The target is a TetR family transcriptional regulator from Bacteroidota, or possibly one domain of it. The site is a largely helical surface with a loop at one edge, where methionines and alanines lie among charged side chains.

Target sequence: MARSKAFDENEVLDKAVNLFWSKGYNGTSAQDLVDSLGLSRSSLYDTFSDKRTLFIKALQHYRTKMGGAALQMIKQSDNPAQTIKELFKMVINDSCNPEIPKGCFIINSMVELAPSDPEVAAIVNGNAQDMEDAFYQAVKKGQESGQFSTKSNPRAVARLLFNTLSGMRVAARSGMDKKSLDDIVKSQLTLLS

The starting design is a 63-residue minibinder: DSFDKLMNKAYTLLYLYRKNGLSKEEKKEYKEASIKFLKEFMKKNGLSHLTNYMQQKLDFNIR

The predicted pose of the binder on its target:
């Protein structure tokens, strides 16, 4: 059992993330996985069992690495206003770059699968809570330092920030242009002050 | 703006990666060089707080 993997599982999961992000769960065939991941069919299914198990691992892998990087950026910030602005600008830049899949892999998966798959829902909801909590702490820090207005409930502001970020990723999938996305970010940042 | 320059550099690297049709070995070398280049830029420009995020972006998009 131990072995004979001729591949790095993390590298395979990175490729699976990109494929599922681009095509969706239902849009990705078993043959697409074999062709894109650089594994024999037997190695793929010996390691991951089936398409759904691979998808769940890919989704959690993405949450851990990319979601974790976003959380680290927010939590470790000494300048919450700058960090929030940078995060929103990253979403705009990703949305306008044809070399990156549209939307957010986690949000896309929420829309496609969470109503019918409790494991997907758990991953999506866990990410949402982690991001809200990180934004909550950043907003509180900015309120304490005078960067943000103290008239607003910081938990409510955190919810608004995450929903705006998520909505922008969804709108980008339907082709919302950069100017419109810039308008949203400008309005959101104004509301914080 | 150093942030805007960073993003432009990252997306130019991704564009060139896809445009040039690299072999498997060339893809690995390209990813390593791109990561190194961006890390040096971030360090010089006070953007080191973005290092992990940019690393993950390249990992998922240079495959």
């Amino acid at each position: 059992m131990a072995r004979s993997k001729a591949f790095d599982e993390n590298e395979v999961l990175d490729k699976a993330v990109n494929l599922f992000w681009s095509k969706g769960y239902n849009g990705t065939s078993a043959q697409d996985l074999v062709d894109s991941l650089g594994l024999s069919r037997s190695s793929l299914y010996d390691t991951f069992s089936d398409k759904r198990t691979l998808f769940i691992k890919a989704l959690q892998h993405y949450r851990t690495k990319m979601g974790g990087a976003a959380l680290q950026m927010i939590k470790q910030s000494d300048n919450p206003a700058q960090t929030i602005k940078e995060l929103f600008k990253m979403v705009i830049n990703d949305s306008c770059n044809p070399e990156i899949p549209k939307g957010c892999f986690i949000i896309n998966s929420m829309v496609e699968l969470a109503p019918s798959d409790p494991e997907v829902a758990a991953i999506v909801n866990g990410n949402a809570q982690d991001m809200e909590d990180a934004f909550y702490q950043a907003v509180k820090k900015g309120q304490e330092s005078g960067q943000f207005s103290t008239k607003s409930n910081p938990r409510a502001v955190a919810r608004l920030l995450f929903n705006t970020l998520s909505g922008m990723r969804v709108a980008a999938r339907s082709g919302m242009d950069k100017k419109s996305l810039d308008d949203i970010v400008k309005s959101q940042l104004t509301l914080l002050s | 703006d150093s942030f805007d320059k960073l993003m432009n550099k990252a997306y130019t690297l991704l564009y060139l990666y896809r445009k040039n049709g690299l072999s498997k070995e060339e893809k690995k070398e390209y990813k390593e060089a791109s990561i190194k280049f961006l890390k040096e830029f971030m360090k010089k420009n006070g953007l080191s707080h973005l290092t992990n995020y940019m690393q993950q972006k390249l990992d998922f998009n240079i495959r």

Structures and outcomes here are all computed, not measured, with each binding change reflecting how a structure prediction model judges the variant's interface. Each trial edits the reference, the best design so far. Edited residues belong to the binder, and the partners they touch belong to the target.

Could R18Y + Q56K weaken the interaction? R18, in helix 1, forms a salt bridge with E99 and hydrogen-bonds to its backbone. Q56, in helix 3, rests against K65 and M66.

Result: Yes, predicted binding is far weaker, and the model cannot place the binder reliably. Tyrosine gives up the charge pairing and lysine may repel K65, so either could contribute.

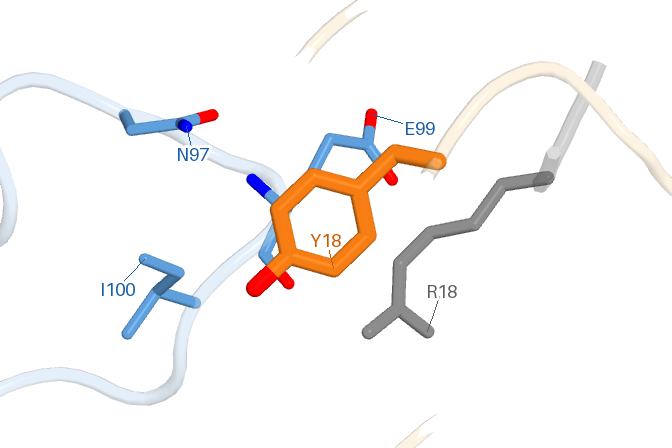
R18Y overlaid on the reference pose near N97, E99 and I100, with the old side chain gray, the new one orange and target residues blue. Each close-up shows one of several predicted models, with close polar atoms joined by dashes; only those that persist from model to model count as bonds in the text.

Would L14I + R18K + Q55H + Q56E be preferred over the reference? L14, in helix 1, grazes E99 and I100, while Q55 has no regular partner. R18 holds E99, and Q56 meets K65 and M66.

Result: No, the reference is predicted to bind far better. No dependable pose emerges, leaving no contacts to explain why.

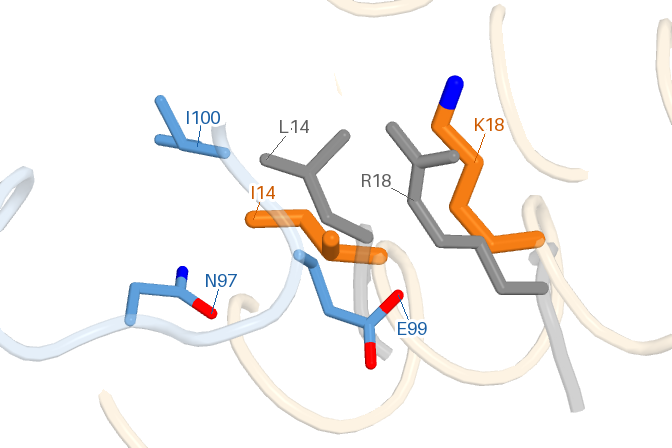
R18K and L14I overlaid on the reference pose near N97, E99 and I100.

How does N52D + Y53H + K57N + N61P rate? All sit in helix 3. N52 touches A69 and hydrogen-bonds to Q72, Y53 covers M66, A69, A70 and M90, K57 pairs with D94, and N61 skims N18 and the target's loop.

Result: Most likely very harmful to predicted binding, with no settled pose. Plausible costs include a smaller ring on the hydrophobic patch, a lost salt bridge and a helix-breaking proline.

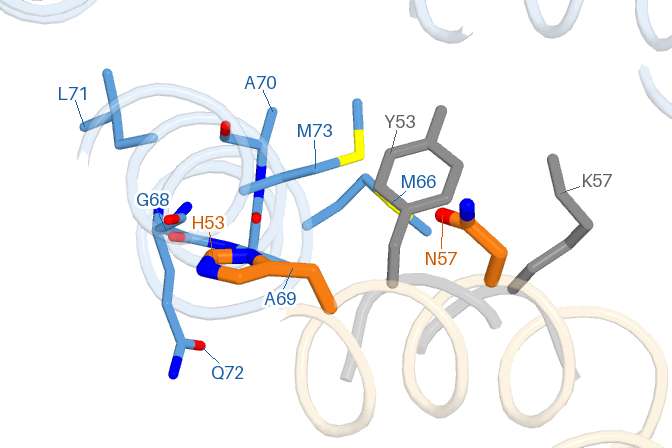
Y53H and K57N overlaid on the reference pose near M66, A69, A70 and M73.

Does D4I + R18L compromise binding? These helix 1 residues form salt bridges, D4 with K89 and R18 with E99.

Result: Yes, severely, in the prediction. The binder's placement becomes uncertain, perhaps because hydrophobic side chains cannot satisfy either charged partner.

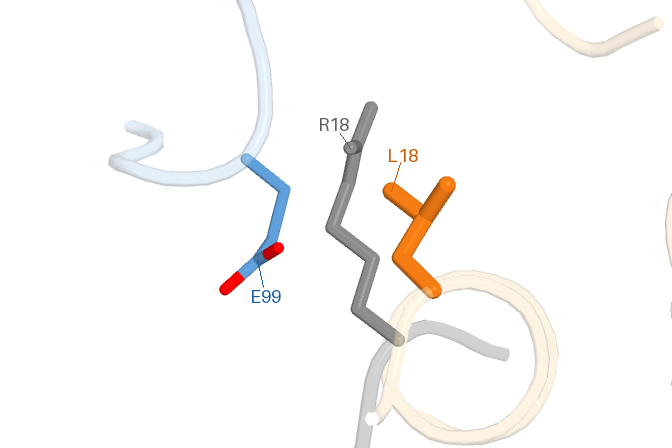
R18L overlaid on the reference pose beside E99.

Does F3Y + L14V + D59S + F60L weaken or strengthen the grip? F3, in helix 1, lies against E86, K89 and M90, and L14 grazes the target's loop. In helix 3, D59 brushes D14 and K65, while F60 nestles among D14, V17, H61, Y62, K65 and M66.

Result: It greatly weakens the predicted grip. Y3 hydrogen-bonds to E86 but leaves K89 and M90, V14 drifts out of contact, and L60 loses V17 and H61. S59 gains a hydrogen bond to K65, but this apparently cannot offset the thinner packing.

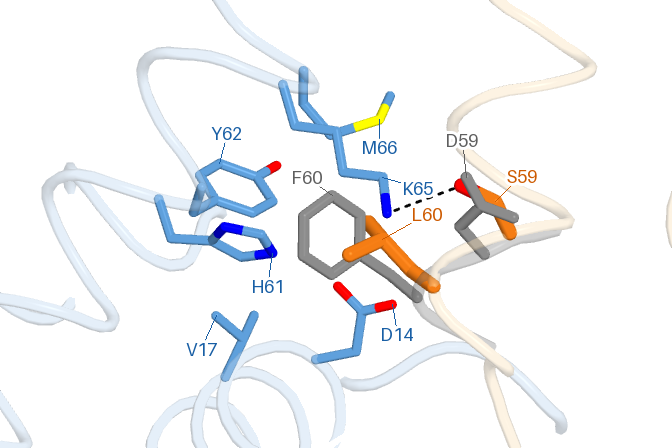
F60L and D59S among D14, V17, H61, Y62, K65 and M66.

Could R18Q + D59Q weaken the interaction? R18 pairs with E99, and D59 lies lightly against D14 and K65.

Result: Yes, the modelled interaction is far weaker and has no trustworthy pose. Glutamine can hydrogen-bond but offers E99 no positive charge, which may be part of the cost.

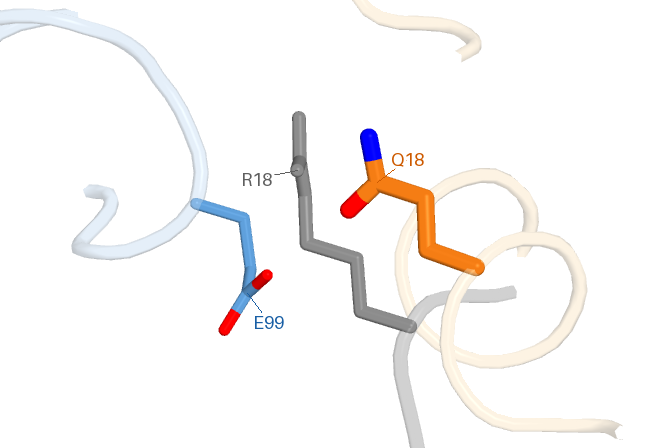
R18Q beside E99.

Would R18K + H49Y + N52I + K57R be preferred? R18 and K57 pair with E99 and D94. In helix 3, H49 hydrogen-bonds to E86 and N52 to Q72.

Result: No, the prediction strongly favors the reference, and the variant finds no convincing pose. Both positive charges survive, so the polar contacts at 49 and 52 are suspects, though nothing isolates them.

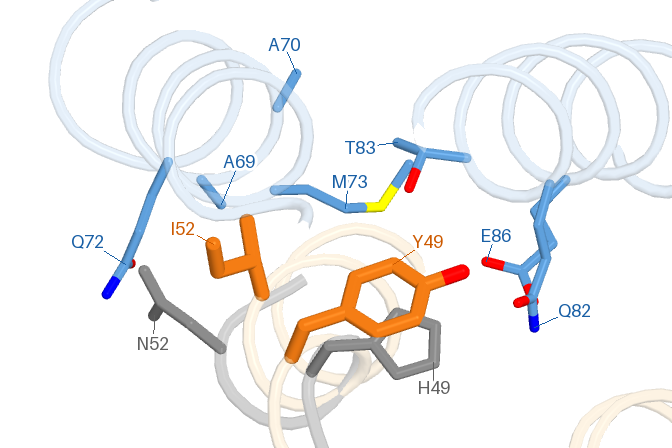
H49Y and N52I overlaid on the reference pose near A69, Q72 and E86.

How does F3L + D59N rate? F3 sits against E86, K89 and M90, and D59 just reaches D14 and K65.

Result: Most likely harmful, with a plain drop in predicted binding. L3 keeps the same partners and N59 hydrogen-bonds to D14. Elsewhere, the binder's Y53 gains L87, but its R18, H49 and N52 lose packing, suggesting a small, unfavorable shift in seating.

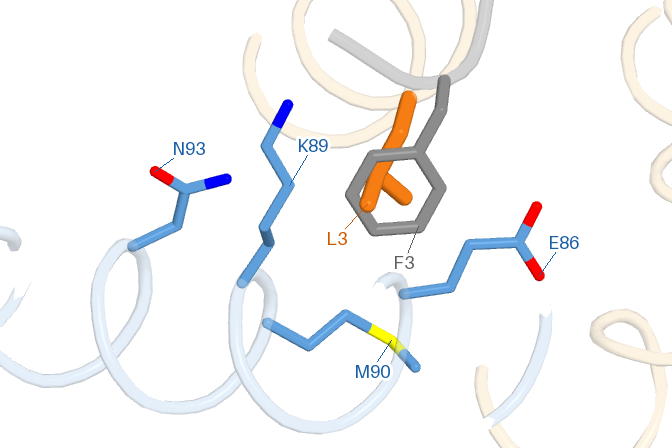
F3L beside E86, K89, M90 and N93.

Does D1F + Y11F + L50A + Y53K compromise binding? D1, at the binder's tip, pairs with K89. Y11, in helix 1, hydrogen-bonds to D94 and lies along N93, N97 and I100. L50, in helix 3, touches M73 and M90, while Y53 covers the patch around M66.

Result: Yes, predicted binding falls sharply and the pose is unresolved. Removing Y11's hydroxyl, shrinking L50 and putting a charge on a hydrophobic patch could each hurt.

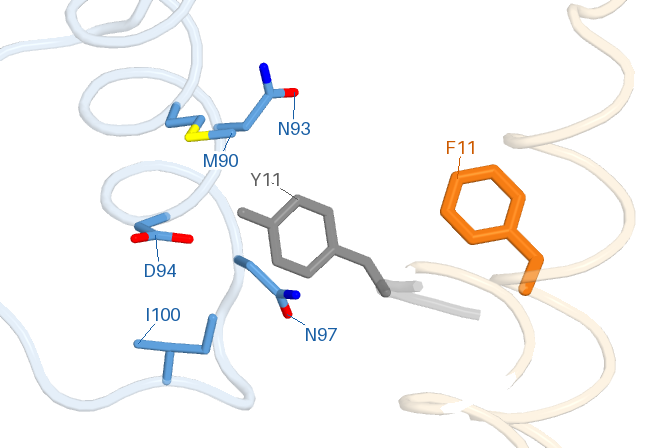
Y11F overlaid on the reference pose near N93, D94, N97 and I100.

Does F3Y + Y11E + R18F + N52R weaken or strengthen the grip? F3 touches E86, K89 and M90, while Y11, R18 and N52 hydrogen-bond to D94, E99 and Q72, respectively.

Result: The computed grip is far weaker, without a reliable pose. Glutamate at 11 would face the like charge of D94, one of several possible causes.

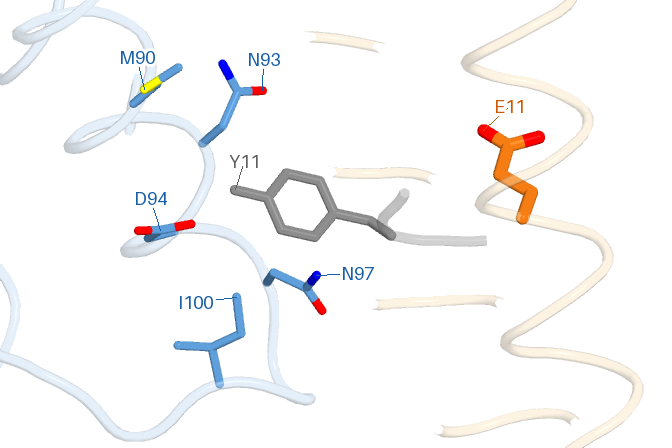
Y11E overlaid on the reference pose near N93, D94, N97 and I100.

Could L14Y + L47F + Q56E + D59E weaken the interaction? L14 skims E99 and I100, L47 in helix 3 skims E86, Q56 meets K65 and M66, and D59 brushes D14 and K65.

Result: Yes, it is predicted to be much weaker, and the binder has no clear placement. Larger rings may crowd the interface. Q56E also appeared in an earlier heavy loss, but is never tested alone.

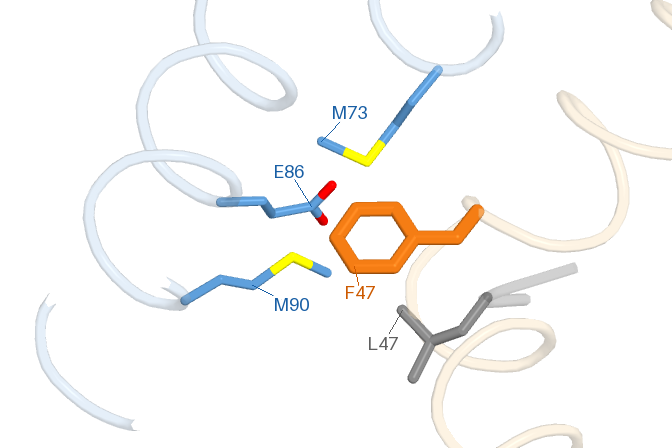
L47F overlaid on the reference pose near M73, E86 and M90.

Would L14I + R63S be preferred? L14 lightly touches E99 and I100. R63, the binder's last residue, lies against K15 and hydrogen-bonds to N18.

Result: Yes, it is predicted to bind better, and both edits enter the new reference. I14 keeps its light contacts, S63 only brushes D14, K15 and N18, and the binder's Y11 adds a hydrogen bond to the backbone of N93. Removing a positive charge beside K15 may help, though the edits share the credit.

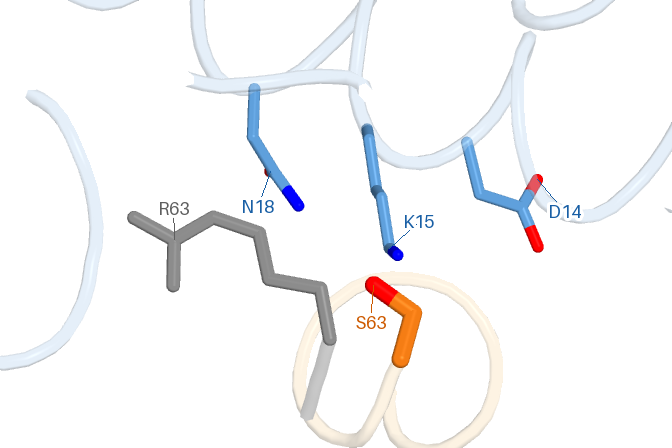
R63S near D14, K15 and N18.

How does M7Q + R18K + Q55H + K57Y rate? M7, in helix 1, rests on M90 and N93, and Q55 has no regular partner. R18 and K57 pair with E99 and D94.

Result: Most likely very harmful to predicted binding, leaving the pose in doubt. Polar glutamine may suit M90 poorly, but the cause is unresolved.

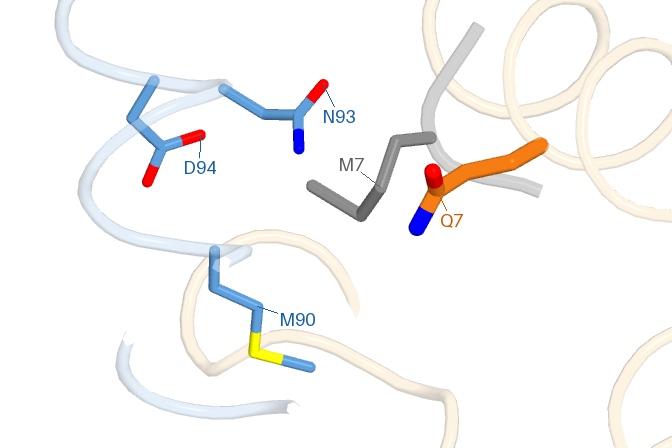
M7Q overlaid on the reference pose near M90, N93 and D94.

Does D1S + R18K + N52E + Q56V compromise binding? D1 pairs with K89, R18 with E99, and N52 hydrogen-bonds to Q72. Q56 now touches K65, M66 and A69.

Result: No, it roughly matches the reference in the prediction and is not kept. K18 retains the hydrogen bond to E99's backbone, V56 stays on K65 and M66, and E52 rests on A69. The salt bridges at 1 and 18 and the bond to Q72 disappear, so none seems indispensable, and R18K alone is unlikely to explain the earlier losses.

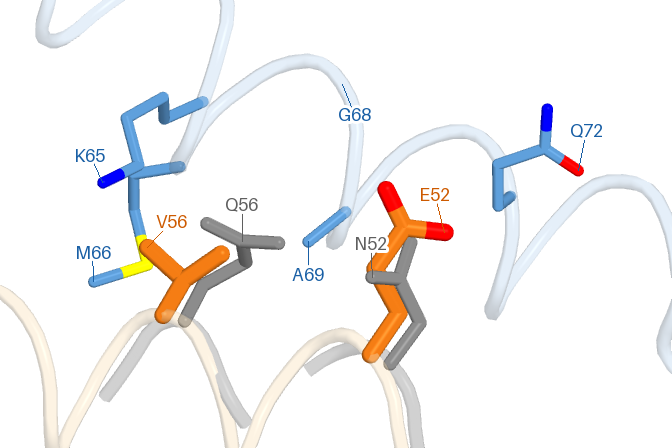
Q56V and N52E near K65, M66, A69 and Q72.

Does K28R + Q56V + K57Y + N61M weaken or strengthen the grip? K28, in helix 2, makes no lasting contact. Q56 meets K65, M66 and A69, K57 pairs with D94, and N61 grazes E99 and I100.

Result: It strengthens the predicted grip, and all four edits join the reference. R28 stays off the target, V56 keeps the same partners, and Y57 lies against D94 and hydrogen-bonds to it. M61 reaches W21, I100 and P101, while the binder's M7 and L50 lose M90. The new hydrophobic contact at 61 is a plausible source of the gain, though it is not isolated.

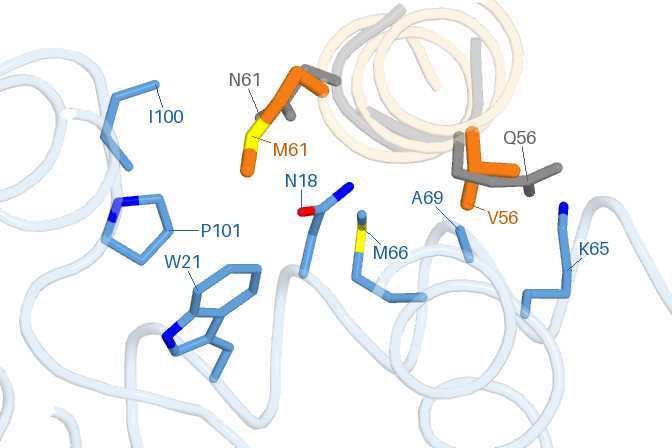
Q56V and N61M near W21, K65, M66, A69, I100 and P101.

Could K24E + D59S weaken the interaction? K24, in helix 2, just reaches E11, and D59 now forms a salt bridge with K65.

Result: Unlikely; predicted binding stays similar, and the reference stands. E24 pairs with K15, while S59 loses K65 and only brushes D14. One salt bridge may be compensating for the other.

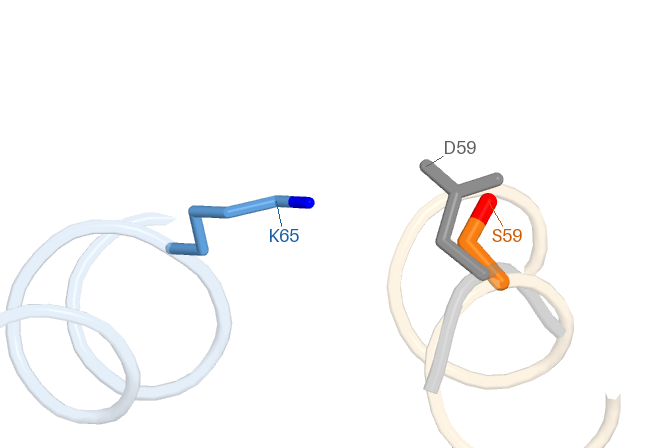
D59S beside K65.

Would Y53H + F60L be preferred? Y53 covers M66, A69, A70, M73 and M90. F60 fills the pocket lined by D14, V17, H61, Y62, K65 and M66.

Result: No, the reference is predicted to bind better. H53 loses A70, and L60 loses H61 and K65. Both smaller side chains probably fill their sites less completely.

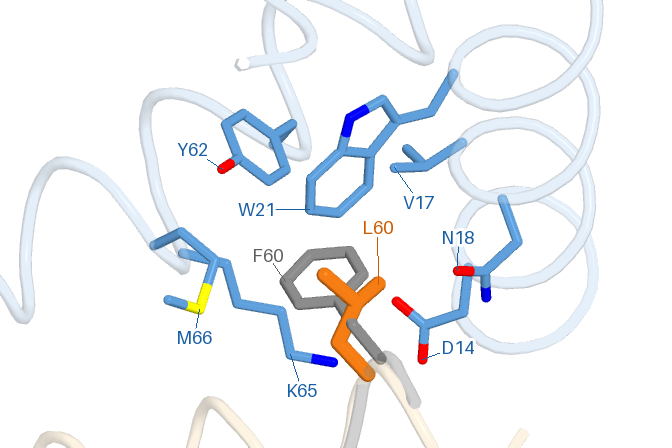
F60L among D14, V17, Y62, K65 and M66.

How does D1E + F60R rate? D1 pairs with K89, and F60 occupies the pocket by V17, Y62 and M66.

Result: Most likely very harmful to predicted binding. E1 loses K89. R60 hydrogen-bonds to N18 and meets W21 and Y62, but abandons most of the pocket, while the binder's D59 loses K65 and its M61 loses W21. Since losing the salt bridge at 1 was tolerated before, arginine's poor fit is the likelier cause.

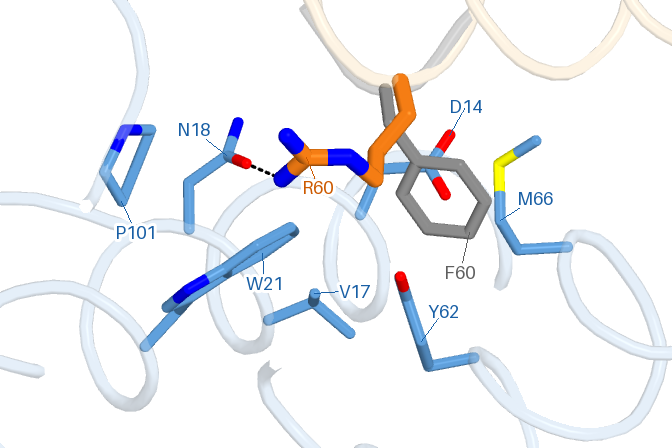
F60R near V17, N18, W21, Y62 and M66.

The best design carries L14I + K28R + Q56V + K57Y + N61M + R63S. It has a confidently modelled interface and is predicted to bind far better than the start.

Final sequence: DSFDKLMNKAYTLIYLYRKNGLSKEEKREYKEASIKFLKEFMKKNGLSHLTNYMQVYLDFMIS

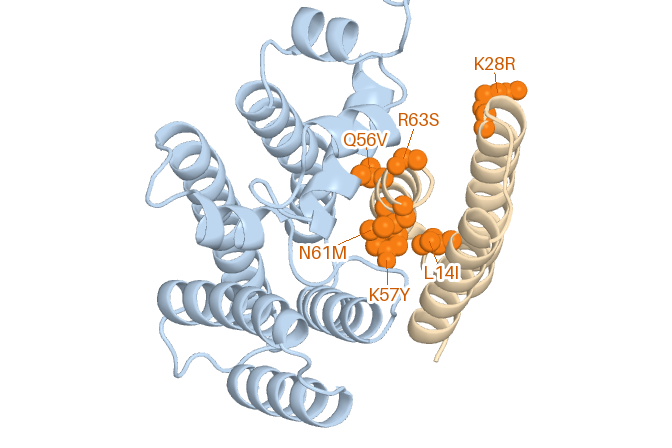
The final complex, with the target pale blue, the binder pale orange and side chains that differ from the start shown as orange spheres.

The predictions favor a binder that keeps its aromatic anchors: F60 in the pocket by the target's V17 and Y62, Y53 over M66 and A69, F3 against K89 and M90, and Y11 bonded to D94. They also favor a package of valine at 56, tyrosine at 57 facing D94, and methionine at 61 reaching W21, I100 and P101. Position 18 appears to want a long, positive side chain toward E99, and serine at 63 does well in combination with isoleucine at 14.

The salt bridges at binder positions 1 and 59 look negotiable. What the predictions disfavor are variants that shrink the aromatic anchors, put charges in their place or leave position 18 uncharged. Because every trial combines edits, these preferences remain inferences.